Design review: a three-helix minibinder against the DNA translocase FtsK

The target is the DNA translocase FtsK from Sphingobium, possibly a single domain of it.

Target sequence: MYEGHDGRPEPSRPAPAPTADDAERFTAALSLVVDHQNASTSWLQRQMRIGYNSAQRLIEELERKGVVGPPNHIGKRDVLISAGGQPAIAIATA

Starting binder sequence: SRERKIRIAIRIKSLIREIFRAVAEIIRGGGPDAATARIIRRIAARLRNRFYDILDAPPPSEEELEELLEELERLLRFVRRLA

Structure prediction before any mutation:
Amino acid sequence: MYEGHDGRPEPSRPAPAPTADDAERFTAALSLVVDHQNASTSWLQRQMRIGYNSAQRLIEELERKGVVGPPNHIGKRDVLISAGGQPAIAIATA
Amino acid sequence: SRERKIRIAIRIKSLIREIFRAVAEIIRGGGPDAATARIIRRIAARLRNRFYDILDAPPPSEEELEELLEELERLLRFVRRLA
């Protein structure tokens, strides 16, 4: 029983493992989601200029860490970590 | 009630202290979570400022104190999941 012809072991396509770059992307995603109070995958994709699957993985990791809630019946997620109440007004002078 | 507001305020101060301590440990460790911990530190500082804004209101809102308490509890749980 040798894998000489190497018929692919049927990849039930495991999700790619997280990489070291995911820590940097996670930090950026966290800041964006919390500062804007927006957990939309497509919005995050546009802000970070990344692929949709990458944005979805970040949203799912934010969920695992307790930063965002699960999707509700319309697919929308709550942001569970507050921006602290004053980030946009104190920073955005214009 | 006034007694309840005081208990919540004491608990809020305790949570803020615990979050800053936990964040400082992660930053000192220098690992991949240090940058996230700095974001959490900024959020905690803003929540501390909001705490004092709530206390300055005449009268302080019990509902706002309860909401802040829940936010700090969530933030502490997030910090602890980084470890």

The structures are all modelled, and every verdict on binding is a prediction that rests on how well the modelled interface scores; nothing here was measured.

What the R81→S variant does to predicted binding, relative to the starting design as first incumbent, is reduce it, and by a lot. R81 sits near the end of the binder's helix 3, where its backbone hydrogen-bonds to the target's K65 and its side chain packs against the same residue. S81 only grazes K65. Elsewhere, the binder's R42 picks up a salt bridge with the target's D35, which does not make up the difference. Serine's shorter side chain probably accounts for the lost packing, though that seems a small loss for so large a drop. The starting design remains the incumbent.

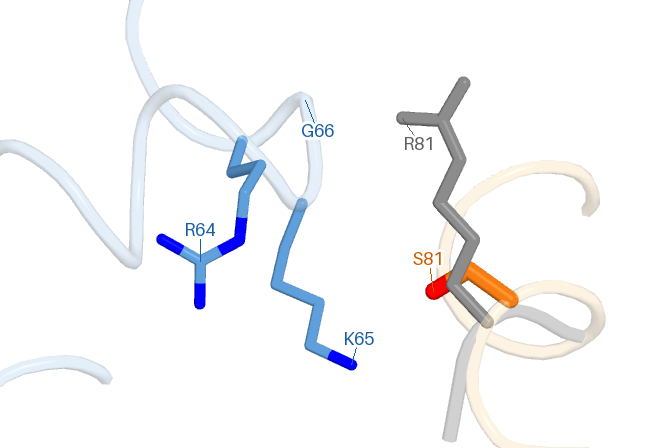
Close-up of R81→S near target residues R64, K65 and G66, with the old side chain in gray, the new one in orange and the target in blue. In every panel, a dashed line is a polar contact in that particular model; the text follows the consensus of the predictions, so the two can differ.

Versus the incumbent, the R50→H + F78→H variant is probably the weaker binder, by a wide margin. R50, on helix 2, makes only light contact with the target's G84 and G85. F78, on helix 3, is far more engaged, packing against F26, L30, K65 and V67 of the target. Neither histidine settles into a reliable modelled position. A likely reason is that histidine is smaller and more polar than phenylalanine, a poor match for a greasy patch, but the two replacements came together and the result cannot be divided between them. The incumbent stays.

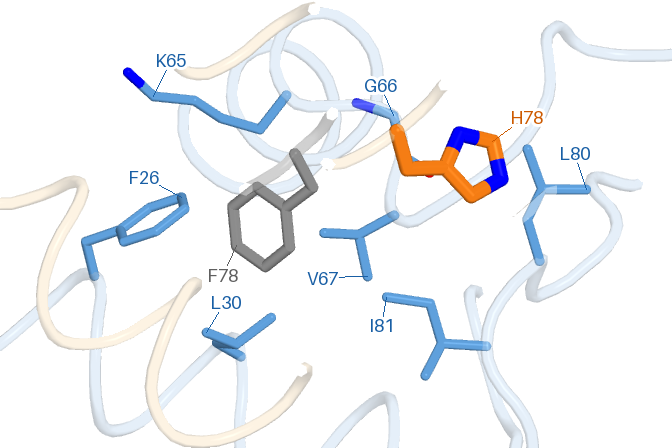
Close-up of F78→H, with target residues F26, L30, K65, G66, V67, L80 and I81.

Against the incumbent, L47→V is predicted to leave the binder much poorer. L47 lies on helix 2 and packs against G84, in the target's glycine-containing loop. V47 has no dependable placement there. The inference is one of size: valine is shorter than leucine and may not fill the space beside the loop. The incumbent is unchanged.

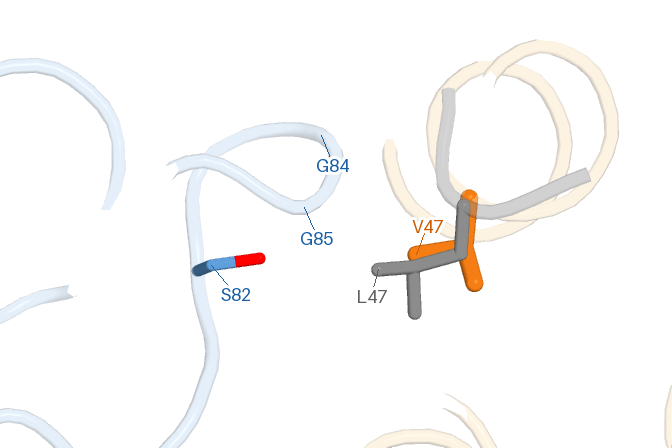
Close-up of L47→V beside target residues S82, G84 and G85.

Against the incumbent, E71→R likely wins on binding, by a clear step. E71, on helix 3, hydrogen-bonds to the target's S82 and packs against it. R71 keeps the hydrogen bond and packs against G84 instead. Around it, the binder's I43, R46 and L47 now pack on A83, while R46 and L47 give up G84. Arginine's greater length plausibly lets it hold S82 and still reach further along the loop. This variant becomes the incumbent, so R71 is carried forward.

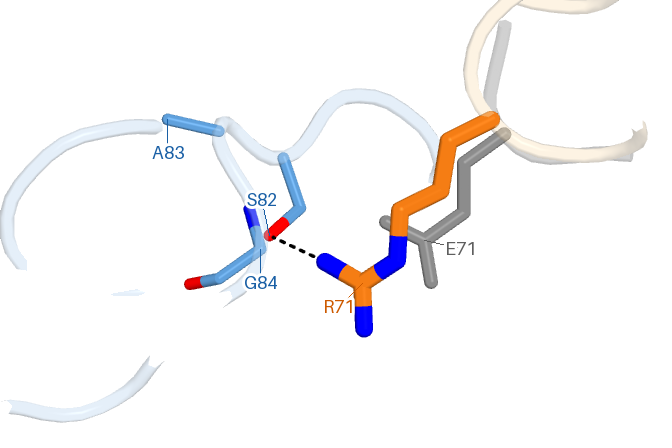
Close-up of E71→R, with target residues S82, A83 and G84.

With the new incumbent as the baseline, L75→V + R81→K is predicted to lower affinity for the target sharply. Both positions are on helix 3. V75 still packs on the target's I81, as L75 did. R81 packs on K65, whereas K81 only brushes R64 and K65. Both replacements trim side-chain bulk, which may loosen this end of the interface, but nothing here separates one from the other. The incumbent holds.

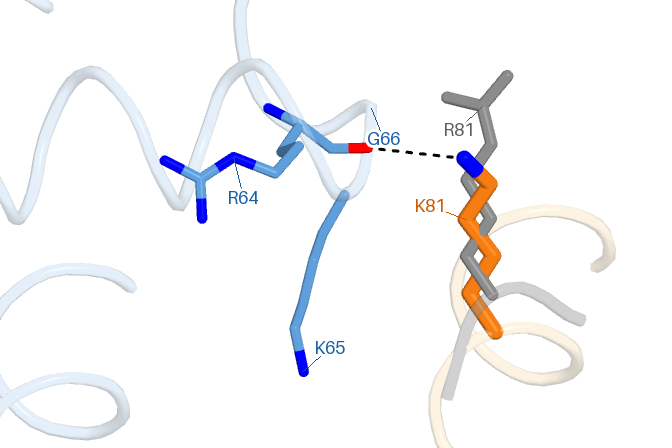
Close-up of R81→K, with target residues R64, K65 and G66.

Under L47→Y, predicted binding to the target is far worse. In the incumbent, L47 packs against the target's A83. Y47 finds no trustworthy position. Tyrosine is much bulkier than leucine and carries a polar hydroxyl, so it is probably too large for the place. Since the smaller valine also fares badly here, leucine's size looks close to what the site accepts. The incumbent stays.

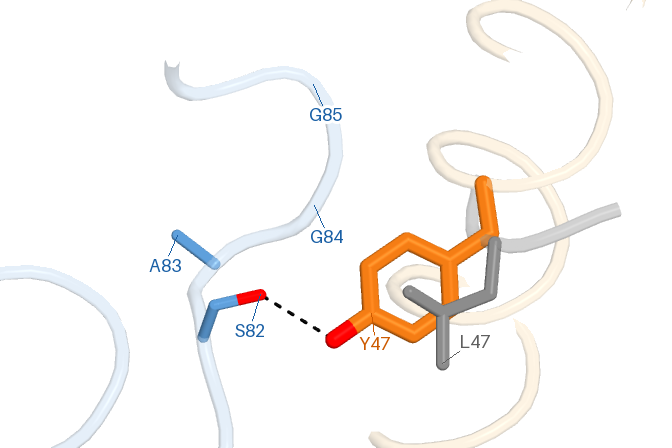
Close-up of L47→Y, with target residues S82, A83, G84 and G85.

What the L82→F variant does to predicted binding, relative to the incumbent, is reduce it, though less severely than most of the losses so far. L82, close to the end of helix 3, packs on the target's K65. F82 keeps that contact and adds F26. In exchange, the binder's L75 and F78 both lose their packing on I81. The larger ring may be crowding its neighbors, so that a local gain costs contacts nearby. The incumbent is kept.

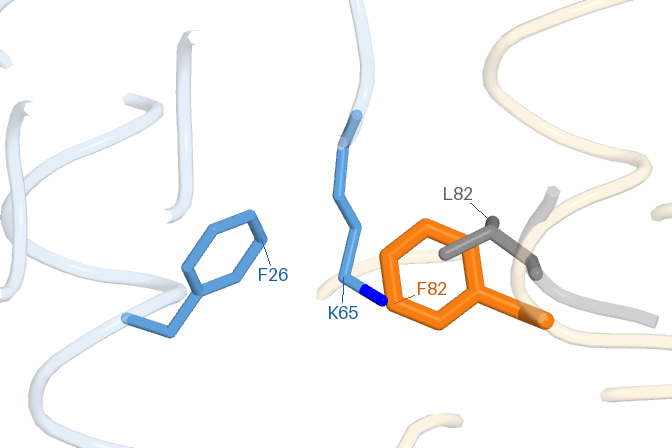
Close-up of L82→F, with target residues F26 and K65.

Versus the incumbent, the I39→V variant is probably a much weaker binder. I39 is in the middle of helix 2 and packs on T27 and L30, both on a target helix. V39 keeps L30 but loses T27. The binder's I43 gains packing on I81 and the R81 side chain gains a hydrogen bond to the backbone of R64, while F78 loses I81. Valine is slightly smaller than isoleucine, which probably explains the missing T27 contact. The incumbent stands.

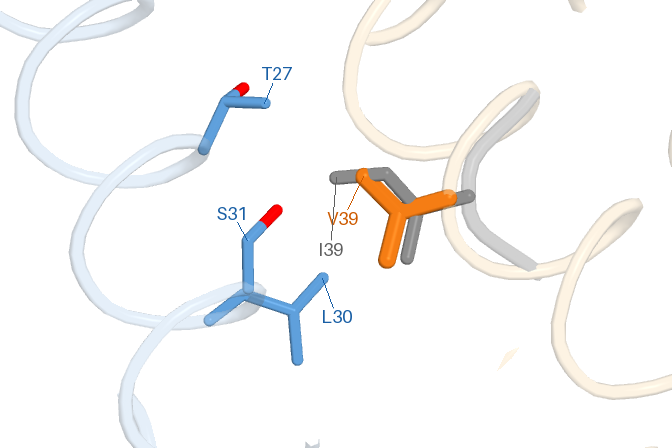
Close-up of I39→V, with target residues T27, L30 and S31.

Against the incumbent, F78→W is predicted to leave the binder far poorer. F78 now packs on five target residues: F26, L30, K65, V67 and I81. W78 has no reliable placement among them. Tryptophan is aromatic and largely greasy too, so the likelier problem is its extra bulk in a spot that phenylalanine already fills. The incumbent is unchanged.

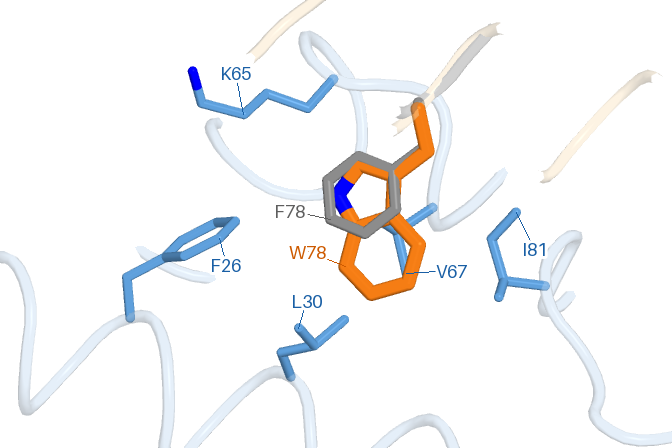
F78→W laid onto the earlier design's pose, with target residues F26, L30, K65, V67 and I81.

Against the incumbent, R50→K likely ties on binding. R50 has only a glancing contact with the target's G85, and K50 has no steady contact at all. The R81 side chain gains a hydrogen bond to the backbone of R64, while R71 loses its hydrogen bond to S82. The replacement preserves the positive charge at a position that does little in this design, which probably explains the small effect. With no predicted gain, the incumbent keeps R50.

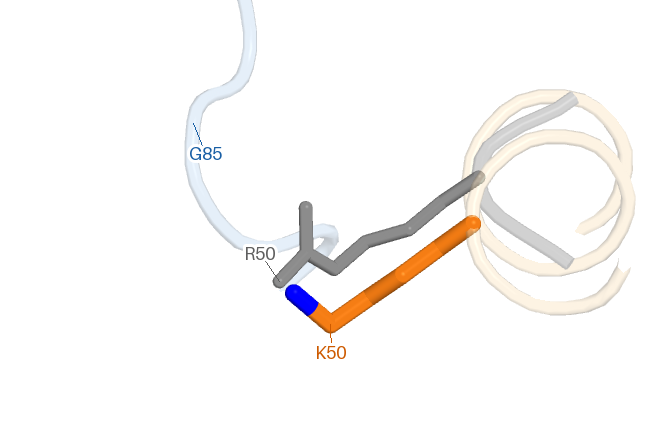
Close-up of R50→K, with target residue G85.

With the incumbent as the baseline, L47→H is predicted to lower affinity for the target by a large amount. L47 packs on A83; H47 packs on S82 and G84 instead. Several polar contacts appear: D33 forms a salt bridge with K65, R42 hydrogen-bonds to S31, and R71 packs on S82. But I43 and R46 both lose A83, and the R74 side chain loses its hydrogen bond to the backbone of L80. Polar histidine is probably a poor substitute for greasy leucine here, and the added contacts do not rescue it. The incumbent stays.

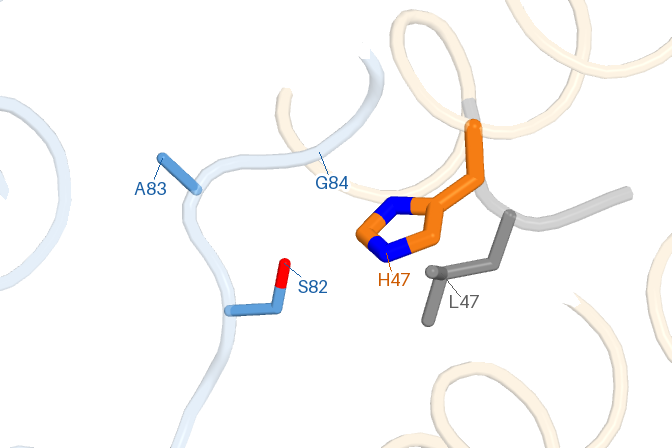
Close-up of L47→H, with target residues S82, A83 and G84.

Under R46→A + R74→K, predicted binding to the target is far worse. R46, on helix 2, packs on the target's A83. R74, on helix 3, packs on L80 and hydrogen-bonds to its backbone. Neither A46 nor K74 has a dependable position. Alanine removes nearly all of the arginine's reach and its charge, while lysine keeps the charge with a different shape, but the pair cannot be untangled from this variant alone. The incumbent holds.

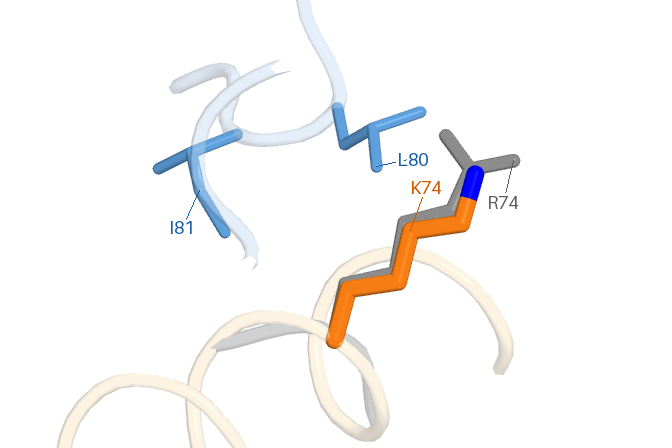
R74→K laid onto the earlier design's pose, with target residues L80 and I81.

What the I43→N variant does to predicted binding, relative to the incumbent, is reduce it heavily. I43, on helix 2, packs on the target's A83. N43 has no confident placement. Asparagine puts a polar amide where a greasy side chain had been, which likely weakens the packing. The incumbent stays.

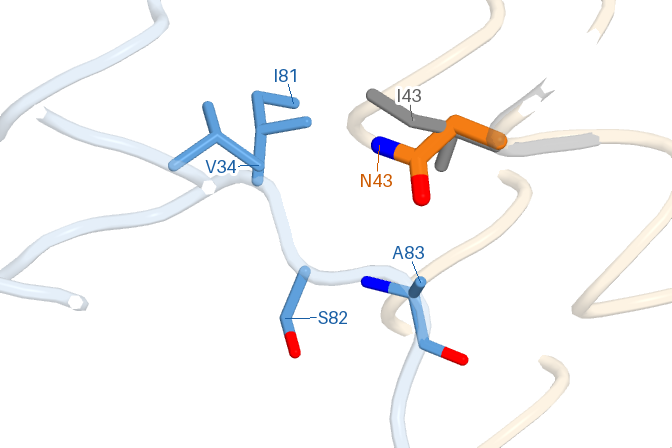
I43→N laid onto the earlier design's pose, with target residues V34, I81, S82 and A83.

Versus the incumbent, the R74→D variant is probably a far weaker binder. R74's packing on L80 and its hydrogen bond to that residue's backbone are both at stake, and D74 takes up no reliable position to replace them. Aspartate is much shorter and reverses the charge, and either change could be responsible. Unlike the earlier paired variant, this one tests position 74 alone. The incumbent is unchanged.

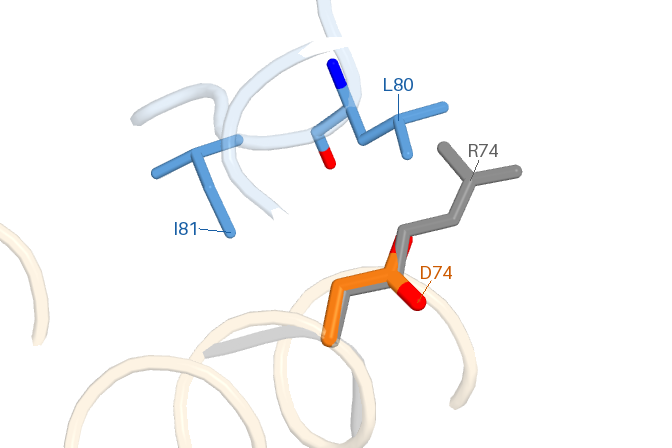
R74→D laid onto the earlier design's pose, with target residues L80 and I81.

Against the incumbent, T36→V + R81→S is predicted to leave the binder a better one, by a clear step. T36, on helix 2, hydrogen-bonds to T27 and packs on L30. V36 gives up the hydrogen bond but packs on F26, T27 and L30. S81 barely reaches K65, where R81 had packed. I39 gains S31, I43 exchanges A83 for S82, and the R50 side chain hydrogen-bonds to the backbone of A83. Valine's greasy side chain suits this patch, but T36→V was never tried alone, so the gain belongs to the pair. R81→S did badly by itself in the starting design, so its effect may depend on the rest of the binder. Both replacements are carried forward.

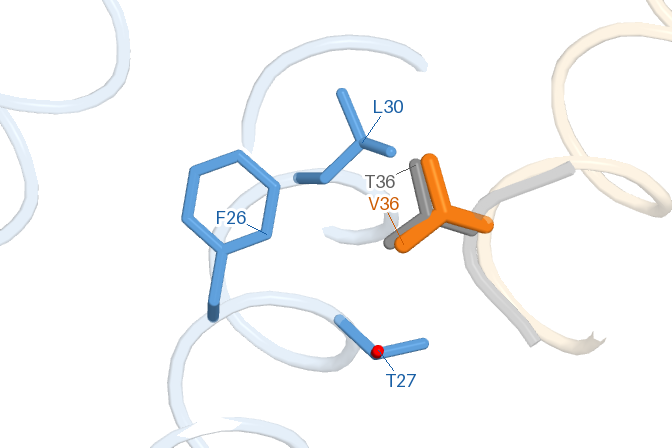
Close-up of T36→V, with target residues F26, T27 and L30.

Against the incumbent, R7→E likely wins on binding, again by a clear step. Position 7 is on helix 1, and neither R7 nor E7 has a steady contact with the target. The changes lie elsewhere: I39 packs on T27, R42 hydrogen-bonds to S31 and R46 forms a salt bridge with D35, while V36 loses T27 and F78 loses F26. The residue's own contacts do not explain the gain. This variant becomes the incumbent, with E7 carried forward.

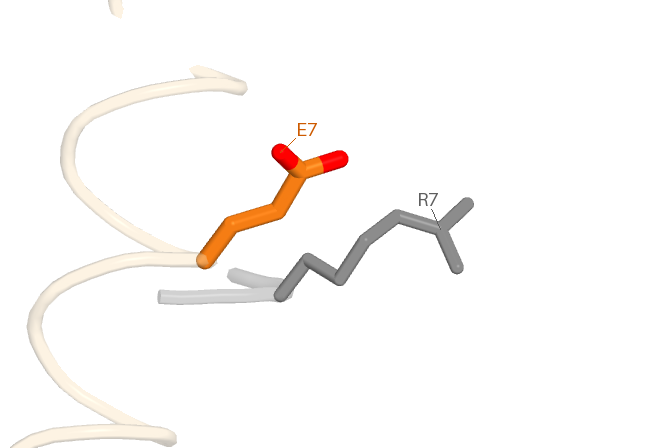
Close-up of R7→E on the binder's helix 1, where no target residue is close enough to be drawn.

With this incumbent as the baseline, R71→N is predicted to lower affinity for the target greatly. R71 hydrogen-bonds to S82 and packs on G84. N71 packs on I81 and S82 and its side chain hydrogen-bonds to the backbone of S82, but G84 is lost. I43 also loses S82, and R50 loses its hydrogen bond to the backbone of A83. Asparagine is polar but short, so reach is the likely shortfall. The incumbent stays.

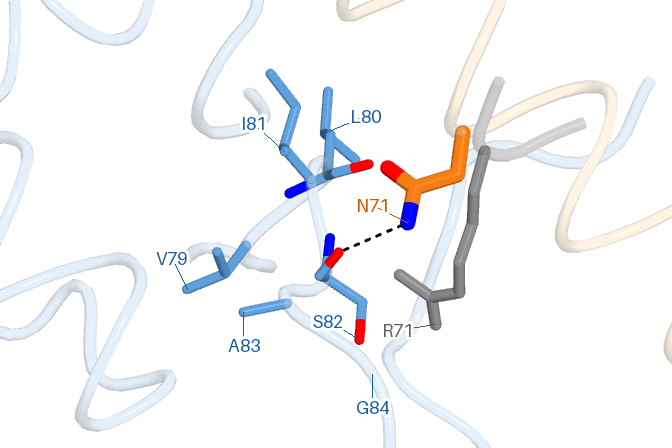
Close-up of R71→N, with target residues V79, L80, I81, S82, A83 and G84.

The best design overall is therefore the R7→E variant, which also carries E71→R, T36→V and R81→S. It is predicted to bind far better than the starting design.

Final binder sequence: SRERKIEIAIRIKSLIREIFRAVAEIIRGGGPDAAVARIIRRIAARLRNRFYDILDAPPPSEEELEELLERLERLLRFVRSLA

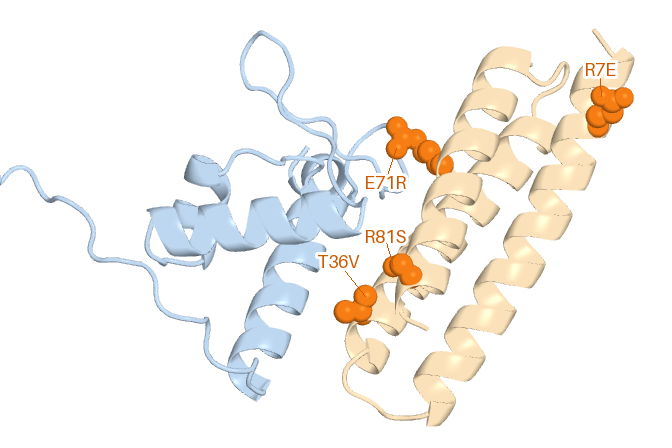
The whole final complex, with the target in pale blue, the binder in pale orange and the side chains that differ from the start as orange spheres.

Taken together, the predictions favor a binder that presents a greasy face to the target's F26, T27 and L30 and to the loop from L80 to G84, with arginines around it. On helix 2, keep isoleucine at 39 and 43 and leucine at 47. Valine, tyrosine and histidine all fail at 47, so both size and greasiness seem to matter. Valine at 36 looks favorable, though it was tested only alongside S81. On helix 3, keep phenylalanine at 78, since tryptophan fares far worse; histidine does too, but only in a paired variant. Leucine at 82 is preferred to phenylalanine.

Among the polar positions, 71 wants a long arginine that can reach both S82 and G84; glutamate and asparagine both rank below it. Arginine at 74 is favored over aspartate, while lysine there remains unresolved. In the final model, R42 and R46 both form salt bridges with D35, a good reason to keep them, although R46 was replaced only as part of a pair and R42 never was. R50→K is neutral in an earlier design, but R50 later bonds to the backbone of A83, so that result may not carry over.

Avoid short or acidic side chains in place of the arginines at 71 and 74, polar ones at 43 and 47, and oversized rings at 47, 78 and 82. Treat position 81 as dependent on its surroundings. Finally, do not ignore residues far from the interface: E7 is predicted to help without touching the target, for reasons the contacts leave open.